Designing a nanobody against an archaeal DUF2383 domain-containing protein

How does a binder grip a helical surface where acidic, basic and oily side chains lie side by side? Covering a charge strips away its water at a cost, while covering a hydrophobic group pays only if the shapes fit. This site on a DUF2383 domain-containing protein from Archaea poses both problems to a nanobody. All structures and binding effects here are predictions from a model, and experiments might show something different.

Target sequence: MALVLRTTSQIISHHAELERRSAEEYRALAERHPGHMDVFNRLADENNRHMARVERAYRFGVTDAYEVGITSTQLDPGDYALAGFSGESLEEDVATALRNEETVIRFCLDAAKTSGELLPDLPDTFDYLVKRKMKRVELLRSLT

Starting nanobody: EVQLVESGGGLVQAGGSLRLSCVASGINLSNKLMAWYRQPPGNERDWVATIYQDVTGYADSVKGRFTVSRDNAKNTLYLQMNSLEPEDTATYYCWDVSNVIWGQGTLVTVSS

Predicted starting complex, target first:
Amino acid sequence: MALVLRTTSQIISHHAELERRSAEEYRALAERHPGHMDVFNRLADENNRHMARVERAYRFGVTDAYEVGITSTQLDPGDYALAGFSGESLEEDVATALRNEETVIRFCLDAAKTSGELLPDLPDTFDYLVKRKMKRVELLRSLT
Amino acid sequence: EVQLVESGGGLVQAGGSLRLSCVASGINLSNKLMAWYRQPPGNERDWVATIYQDVTGYADSVKGRFTVSRDNAKNTLYLQMNSLEPEDTATYYCWDVSNVIWGQGTLVTVSS
Repeated sequence: MALVLRTTSQIISHHAELERRSAEEYRALAERHPGHMDVFNRLADENNRHMARVERAYRFGVTDAYEVGITSTQLDPGDYALAGFSGESLEEDVATALRNEETVIRFCLDAAKTSGELLPDLPDTFDYLVKRKMKRVELLRSLT
Repeated sequence: EVQLVESGGGLVQAGGSLRLSCVASGINLSNKLMAWYRQPPGNERDWVATIYQDVTGYADSVKGRFTVSRDNAKNTLYLQMNSLEPEDTATYYCWDVSNVIWGQGTLVTVSS
């Protein structure tokens, strides 16, 4: 079993997994905190759009690329683990959500740097995601 | 207690430059995802730049003109702003992304 992400395809697949898990957690938060259900469901919907946007950018790049190679810097999925939600209070869940957004932002920035070695158009897509995720961070901050 | 204190703002003519500083206490910036935000008068706060280790990201409106950096020995985050335009007029804030505490910011006014 590979413990590190060695190819652009593996990086994109792990990004999709982070977005999918983040969406699942936001759906759970929407159920647990119904007074903020609309915010959490919007965040989950946006996770799915971010996953799709990166996948589309990768597919366009791979079609134009000669082949997918191994990146010079390899990412360890363990450095980007998402924290679990306690459910003890809105404040604790929002704090966890903020840390998880930071983790996904860090992944997007690291992925932009490493994927740009092979697929130069991917960094702009990850930069767009970071911009959007900063607005998500601001929205989460406003809940508490 | 985490504190972030921004400084270096002021009045500058269009085309000029300013360097903003953000001194941190209560956290170590070296391994933190840090960001600069700005709030134009009467508008929402907008993302400007992000830095994590040596990886940086910028809003489209500031790419090529602004540079984020840090000095780990001084625990200080910097924003170098060149080729300033009147639309860059805003209060600028630095922020540790995982914290919910904002400083008072530093005002940048760009006159034509």

Numbering runs sequentially along each chain, not by an antibody scheme. Each round changes the best design so far, and CDR1, CDR2 and CDR3 are the binder's variable loops.

Round 1. What does L33->W/S98->F, in CDR1 and CDR3, do to the starting design?

Prediction: It comes out far behind. Binder L33 lies against target E102, I105 and R106, and binder S98 hydrogen-bonds to that same glutamate. Two large rings may crowd this area, and phenylalanine lacks serine's hydroxyl, but the variant cannot be placed reliably enough to tell.

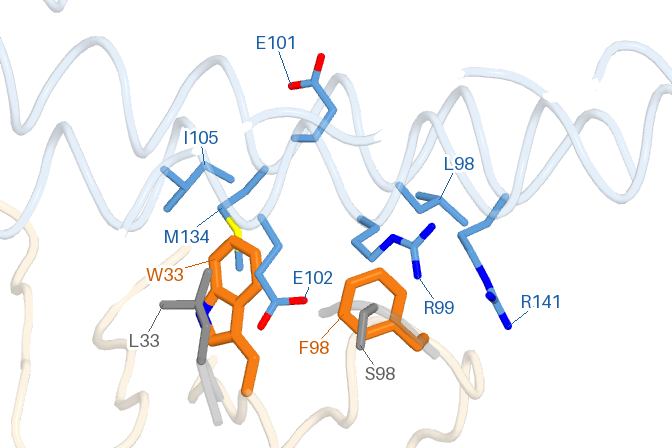
L33->W/S98->F, with old side chains gray, new ones orange and target residues, including E102 and I105, blue. Throughout, dashed lines are the polar contacts of just the one model drawn; only those that persist from model to model count as bonds in the text.

Round 2. How does L33->F/V100->F, in the same loops, fare?

Prediction: Predicted affinity falls sharply. Binder V100 originally rests against target R141, and with phenylalanines replacing it and L33, the binding arrangement becomes uncertain. Excess bulk is plausible at either position.

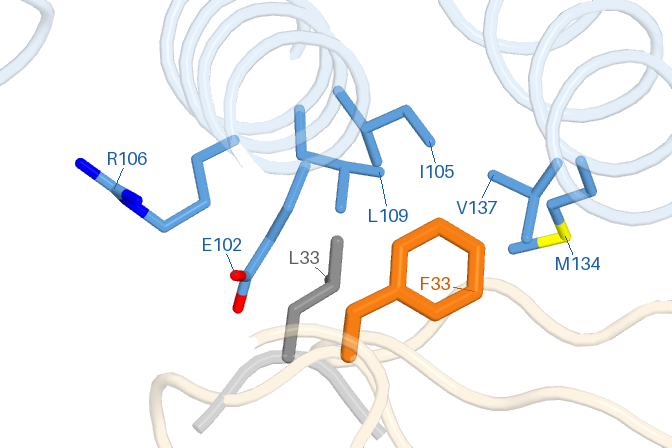
L33->F beside target E102, I105 and R106.

Round 3. What follows from L33->E/D96->E, in CDR1 and CDR3?

Prediction: The variant lands far behind, with no dependable placement. Binder D96 has no steady target contact, whereas glutamate at 33 would put an acid near target E102. Repulsion is a reasonable inference, though the two changes are not separated.

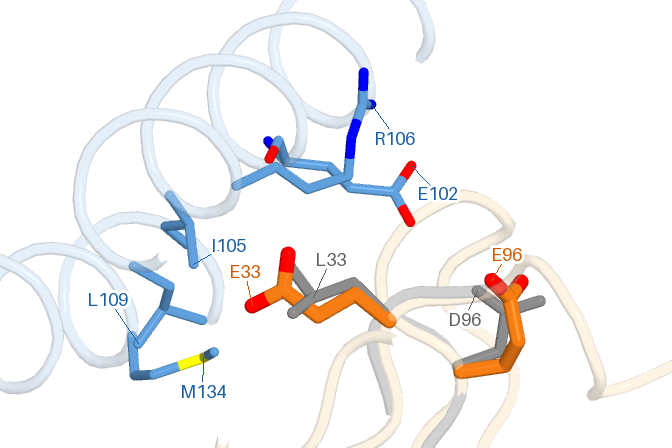
L33->E/D96->E laid onto the earlier pose, near target E102, I105 and R106.

Round 4. What happens with T50->A/S98->H, in CDR2 and CDR3?

Prediction: Predicted affinity rises, and both changes carry forward. Binder T50 sits against target M134, which alanine only grazes. Histidine keeps serine's hydrogen bond to target E102 and adds packing against target L98, R99 and E102, while binder A35 gains contact with target M134. A ring that can also hydrogen-bond seems suited to this mixed patch, but the gain belongs to the pair.

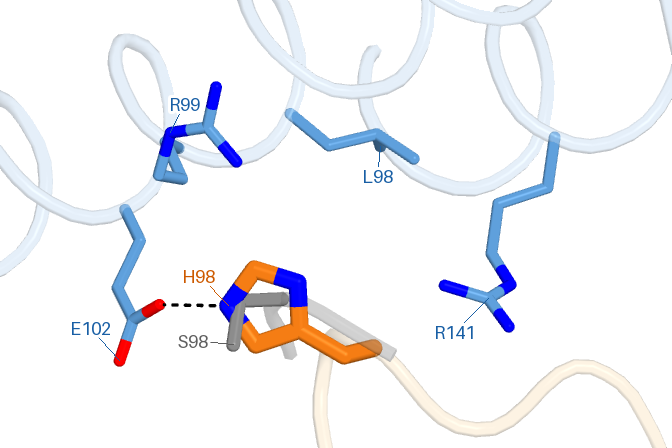
S98->H with target L98, R99, E102 and R141.

Round 5. Where does K32->D/Y52->F, in CDR1 and CDR2, leave the design?

Prediction: Far behind the best design so far. Binder K32 has no steady partner, and binder Y52 leans on target R106. The variant reverses a charge and removes a hydroxyl, but yields no trustworthy structure to show which matters.

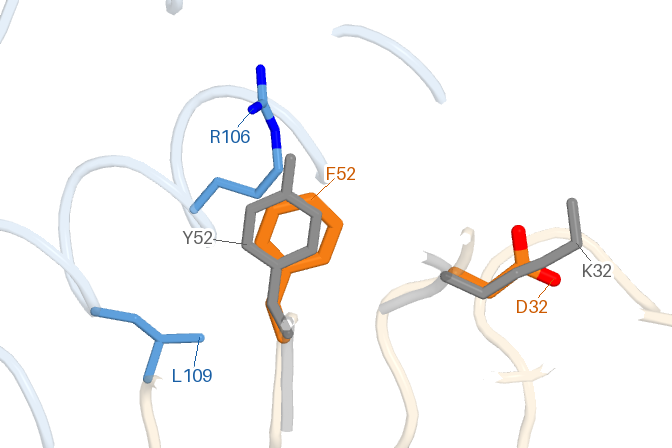
K32->D/Y52->F near target R106 and L109.

Round 6. What is the effect of G57->V in CDR2?

Prediction: Predicted affinity rises greatly, and valine stays. Glycine only brushes target L109 and D127, whereas valine nestles against target V130 and K131, probably filling space beside their nonpolar carbons. The binder also shifts: its R45 gains a salt bridge to target E138 and its Y52 reaches target L109, though its W47 leaves target V130.

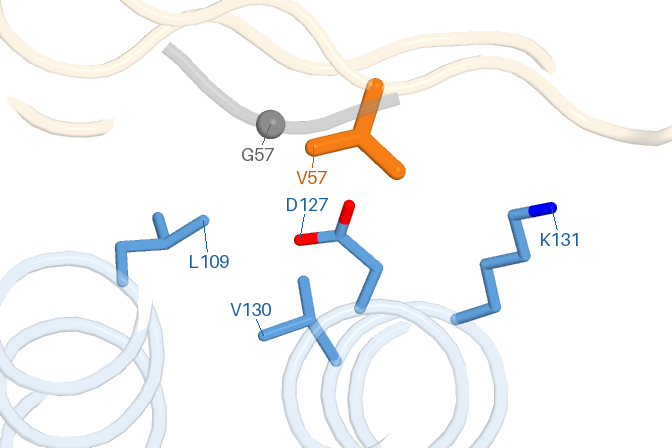
G57->V among target L109, D127, V130 and K131.

Round 7. How does the CDR2 pair Y52->T/Q53->Y compare?

Prediction: It comes out far behind. Binder Y52 now lies along target R106, L109 and D110 and hydrogen-bonds to D110, which binder Q53 hardly reaches. Threonine is probably too short to do the same, although the variant's position is uncertain and the new tyrosine may contribute.

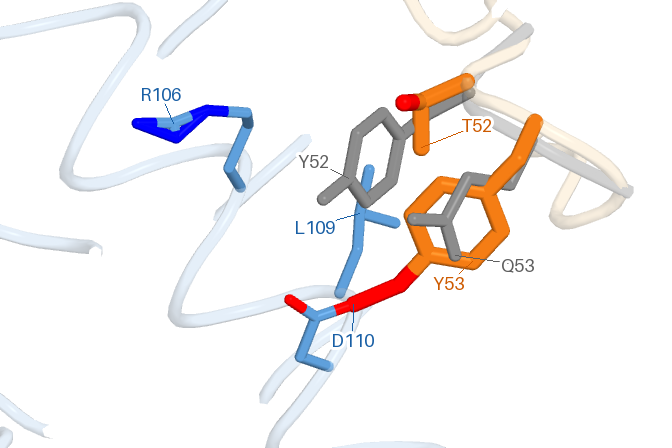
Y52->T/Q53->Y beside target R106, L109 and D110.

Round 8. What comes of Y52->N/V97->R, in CDR2 and CDR3?

Prediction: There is a large fall in predicted affinity, and the nanobody sits differently. Asparagine meets target K131 and M134 instead of tyrosine's partners. Binder position 97 leaves target L98, R99 and E102 for P123, D124 and D127. Arginine's salt bridge to target D124 apparently cannot repay what is lost.

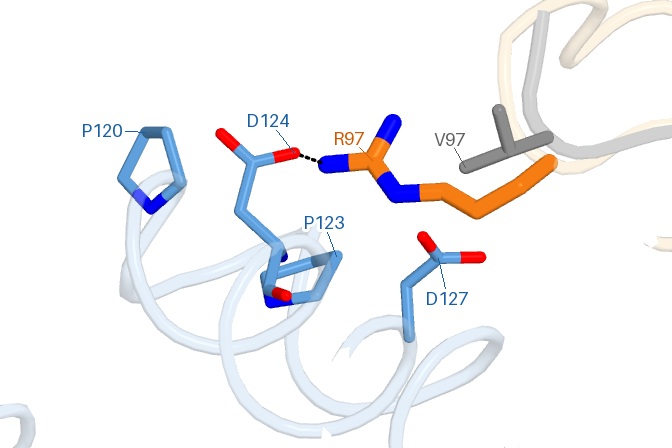
V97->R near target P123, D124 and D127, with the old binder laid onto the new pose.

Round 9. What does Y52->L in CDR2 do alone?

Prediction: Predicted affinity falls. Leucine contacts target I105 and L109 but gives up R106 and the hydrogen bond to D110. The pose shifts, and binder Y37 loses its hold on target M134. Hydrophobic character alone seems insufficient at 52.

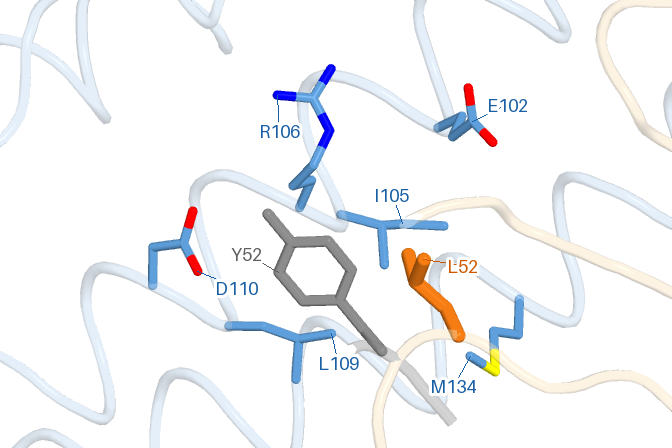
Y52->L with target I105, R106, L109 and D110.

Round 10. How does N99->L in CDR3 fare?

Prediction: It comes out about level, so asparagine stays. Binder N99 makes a backbone hydrogen bond with target R141, while leucine merely skims that residue. The bond may therefore contribute little.

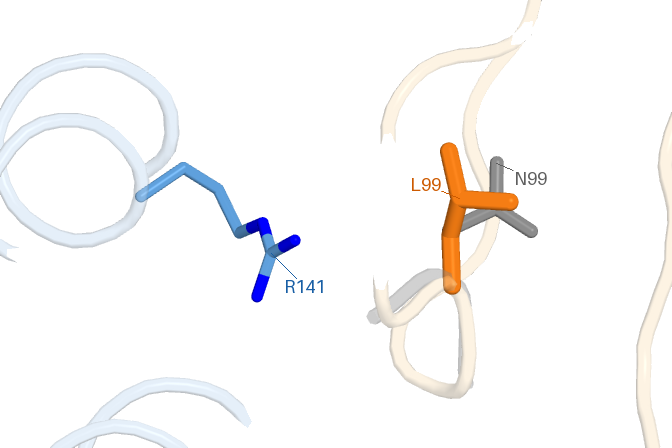
N99->L beside target R141.

Round 11. What about N99->W/I101->L, both in CDR3?

Prediction: This pair comes out behind. Tryptophan loses the backbone bond and scarcely reaches target R141, and binder position 101 stays equally peripheral. Elsewhere, binder R45 and W102 lose their polar bonds to target E138, and R45 approaches the like charge of target R141, suggesting an indirect cost.

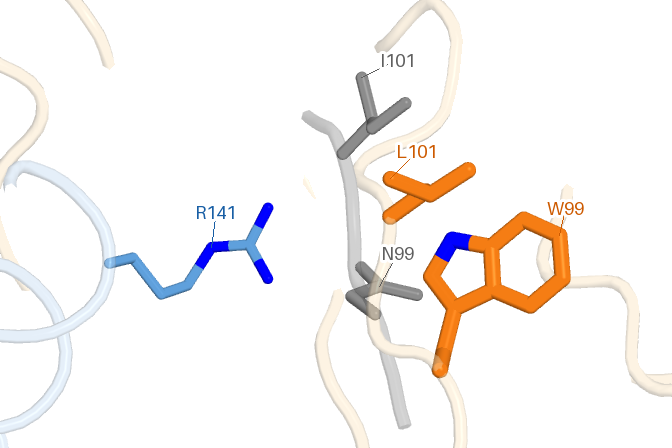
N99->W/I101->L beside target R141.

Round 12. What happens with Y52->K in CDR2?

Prediction: Predicted affinity falls steeply. Lysine still contacts target R106 and L109 and replaces the hydrogen bond to D110 with a salt bridge, while binder R45 loses its bridge to target E138. A flexible positive chain beside target R106 may be a poor substitute for a flat ring, even with an acid to pair with.

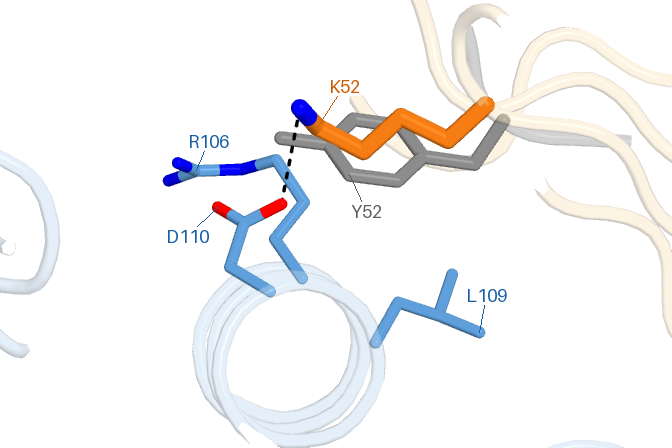
Y52->K with target R106, L109 and D110.

Round 13. Where does A50->T/V100->M, in CDR2 and CDR3, leave the design?

Prediction: Ahead, and both changes are kept. The restored threonine, like alanine, only grazes target M134. Binder position 100 trades a backbone hydrogen bond with target R141 for contact with target A95 and L98. Methionine's long, pliable side chain plausibly suits that nonpolar patch, though its effect is not isolated.

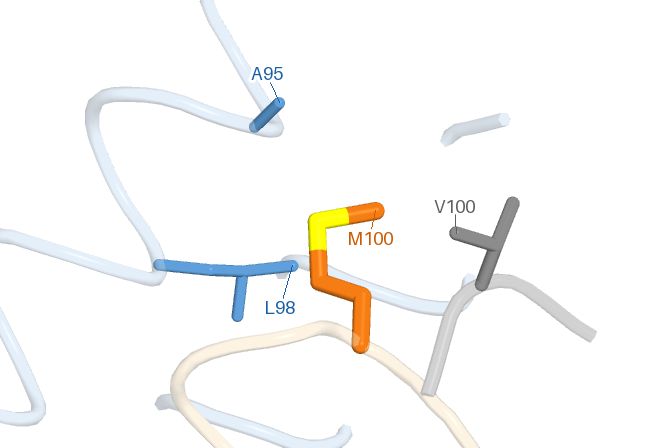
V100->M near target A95 and L98, with the old binder laid onto the new pose.

Round 14. What follows from V57->N/M100->Y, in CDR2 and CDR3?

Prediction: Predicted affinity falls a long way. Asparagine swaps packing against target V130 and K131 for a hydrogen bond to D127, and tyrosine only brushes methionine's patch. The binder shifts, and its Y52 loses target D110. Weaker nonpolar packing at either changed position could be responsible.

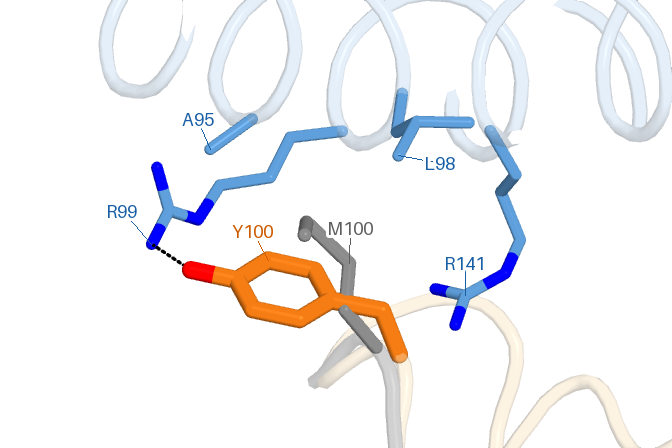
M100->Y with target A95, L98 and R99.

Round 15. How does V57->W in CDR2 compare?

Prediction: It finishes far behind. Tryptophan spreads over target L109, A112, D127 and V130 but gives up K131, and binder Y52 no longer packs against target D110. The large ring probably disturbs the neighbouring fit despite its wider reach.

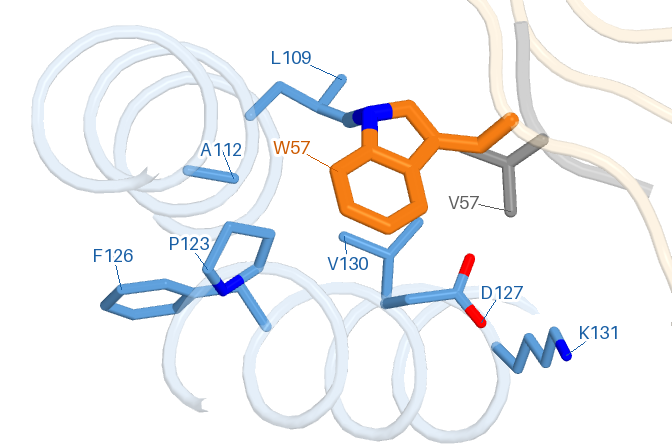
V57->W among target L109, A112, D127, V130 and K131.

Round 16. What does the CDR2 pair D54->S/V57->A do?

Prediction: Predicted affinity falls heavily. Serine loses aspartate's salt bridge to target K113, and alanine meets target M134 instead of V130 and K131. As the pose shifts, binder Y37 moves from target M134 to R141. The lost charge, the smaller side chain or both may matter.

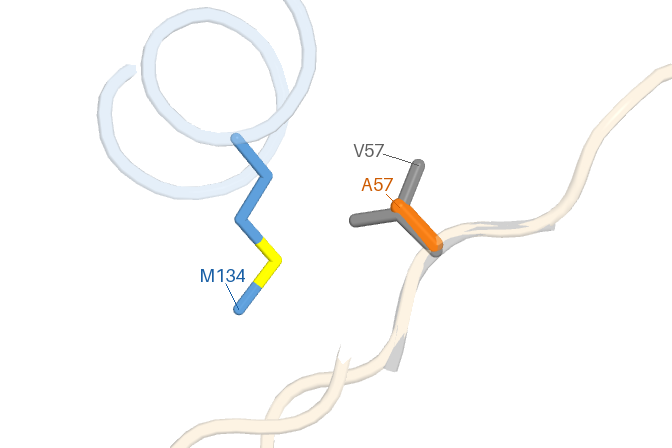
V57->A near target M134, with the old binder laid onto the new pose.

Round 17. What is the effect of Y52->A in CDR2?

Prediction: The variant comes out far behind. Alanine touches target M134 rather than R106, L109 and D110. In the shifted pose, binder Y37 loses its hydrogen bond to target M134, and binder D46 its salt bridge to target K135. Tyrosine thus appears to help position the whole nanobody.

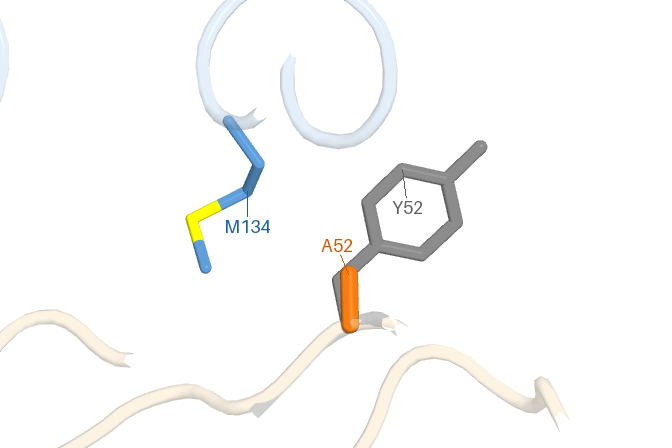
Y52->A near target M134, with the old binder laid onto the new pose.

The best design overall comes from round 13. It carries G57->V/S98->H/V100->M, comes out far ahead of the start in the prediction, and has a confidently modelled interface.

Final nanobody: EVQLVESGGGLVQAGGSLRLSCVASGINLSNKLMAWYRQPPGNERDWVATIYQDVTVYADSVKGRFTVSRDNAKNTLYLQMNSLEPEDTATYYCWDVHNMIWGQGTLVTVSS

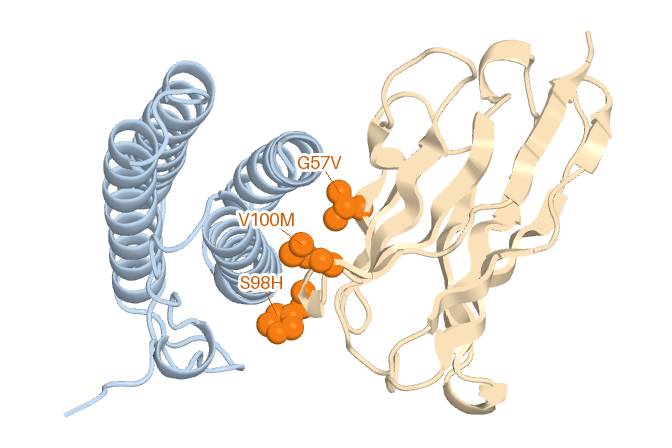
The final complex, with the target pale blue, the binder pale orange and the side chains of G57->V/S98->H/V100->M as orange spheres.

The predictions favor a compact, branched hydrophobic side chain at binder position 57, against target V130 and K131, where valine far outperforms glycine and tryptophan. At 52 they favor tyrosine, whose ring covers target R106 and L109 while it hydrogen-bonds to D110. With less certainty, since each arrives in a pair, they favor histidine at 98 beside target E102 and methionine at 100 against target A95 and L98.

The favored design also keeps binder L33 against target I105 and binder D54 paired with target K113, both changed only in pairs. Its Y37 and W47 cover target M134, and its D46 pairs with target K135, though these framework positions are never varied. The predictions argue against replacing tyrosine at 52, against very small or very large side chains at 57 and, tentatively, against rings or an acid at 33. They also disfavor giving up well-fitted packing for a new salt bridge or hydrogen bond, even on a surface this charged.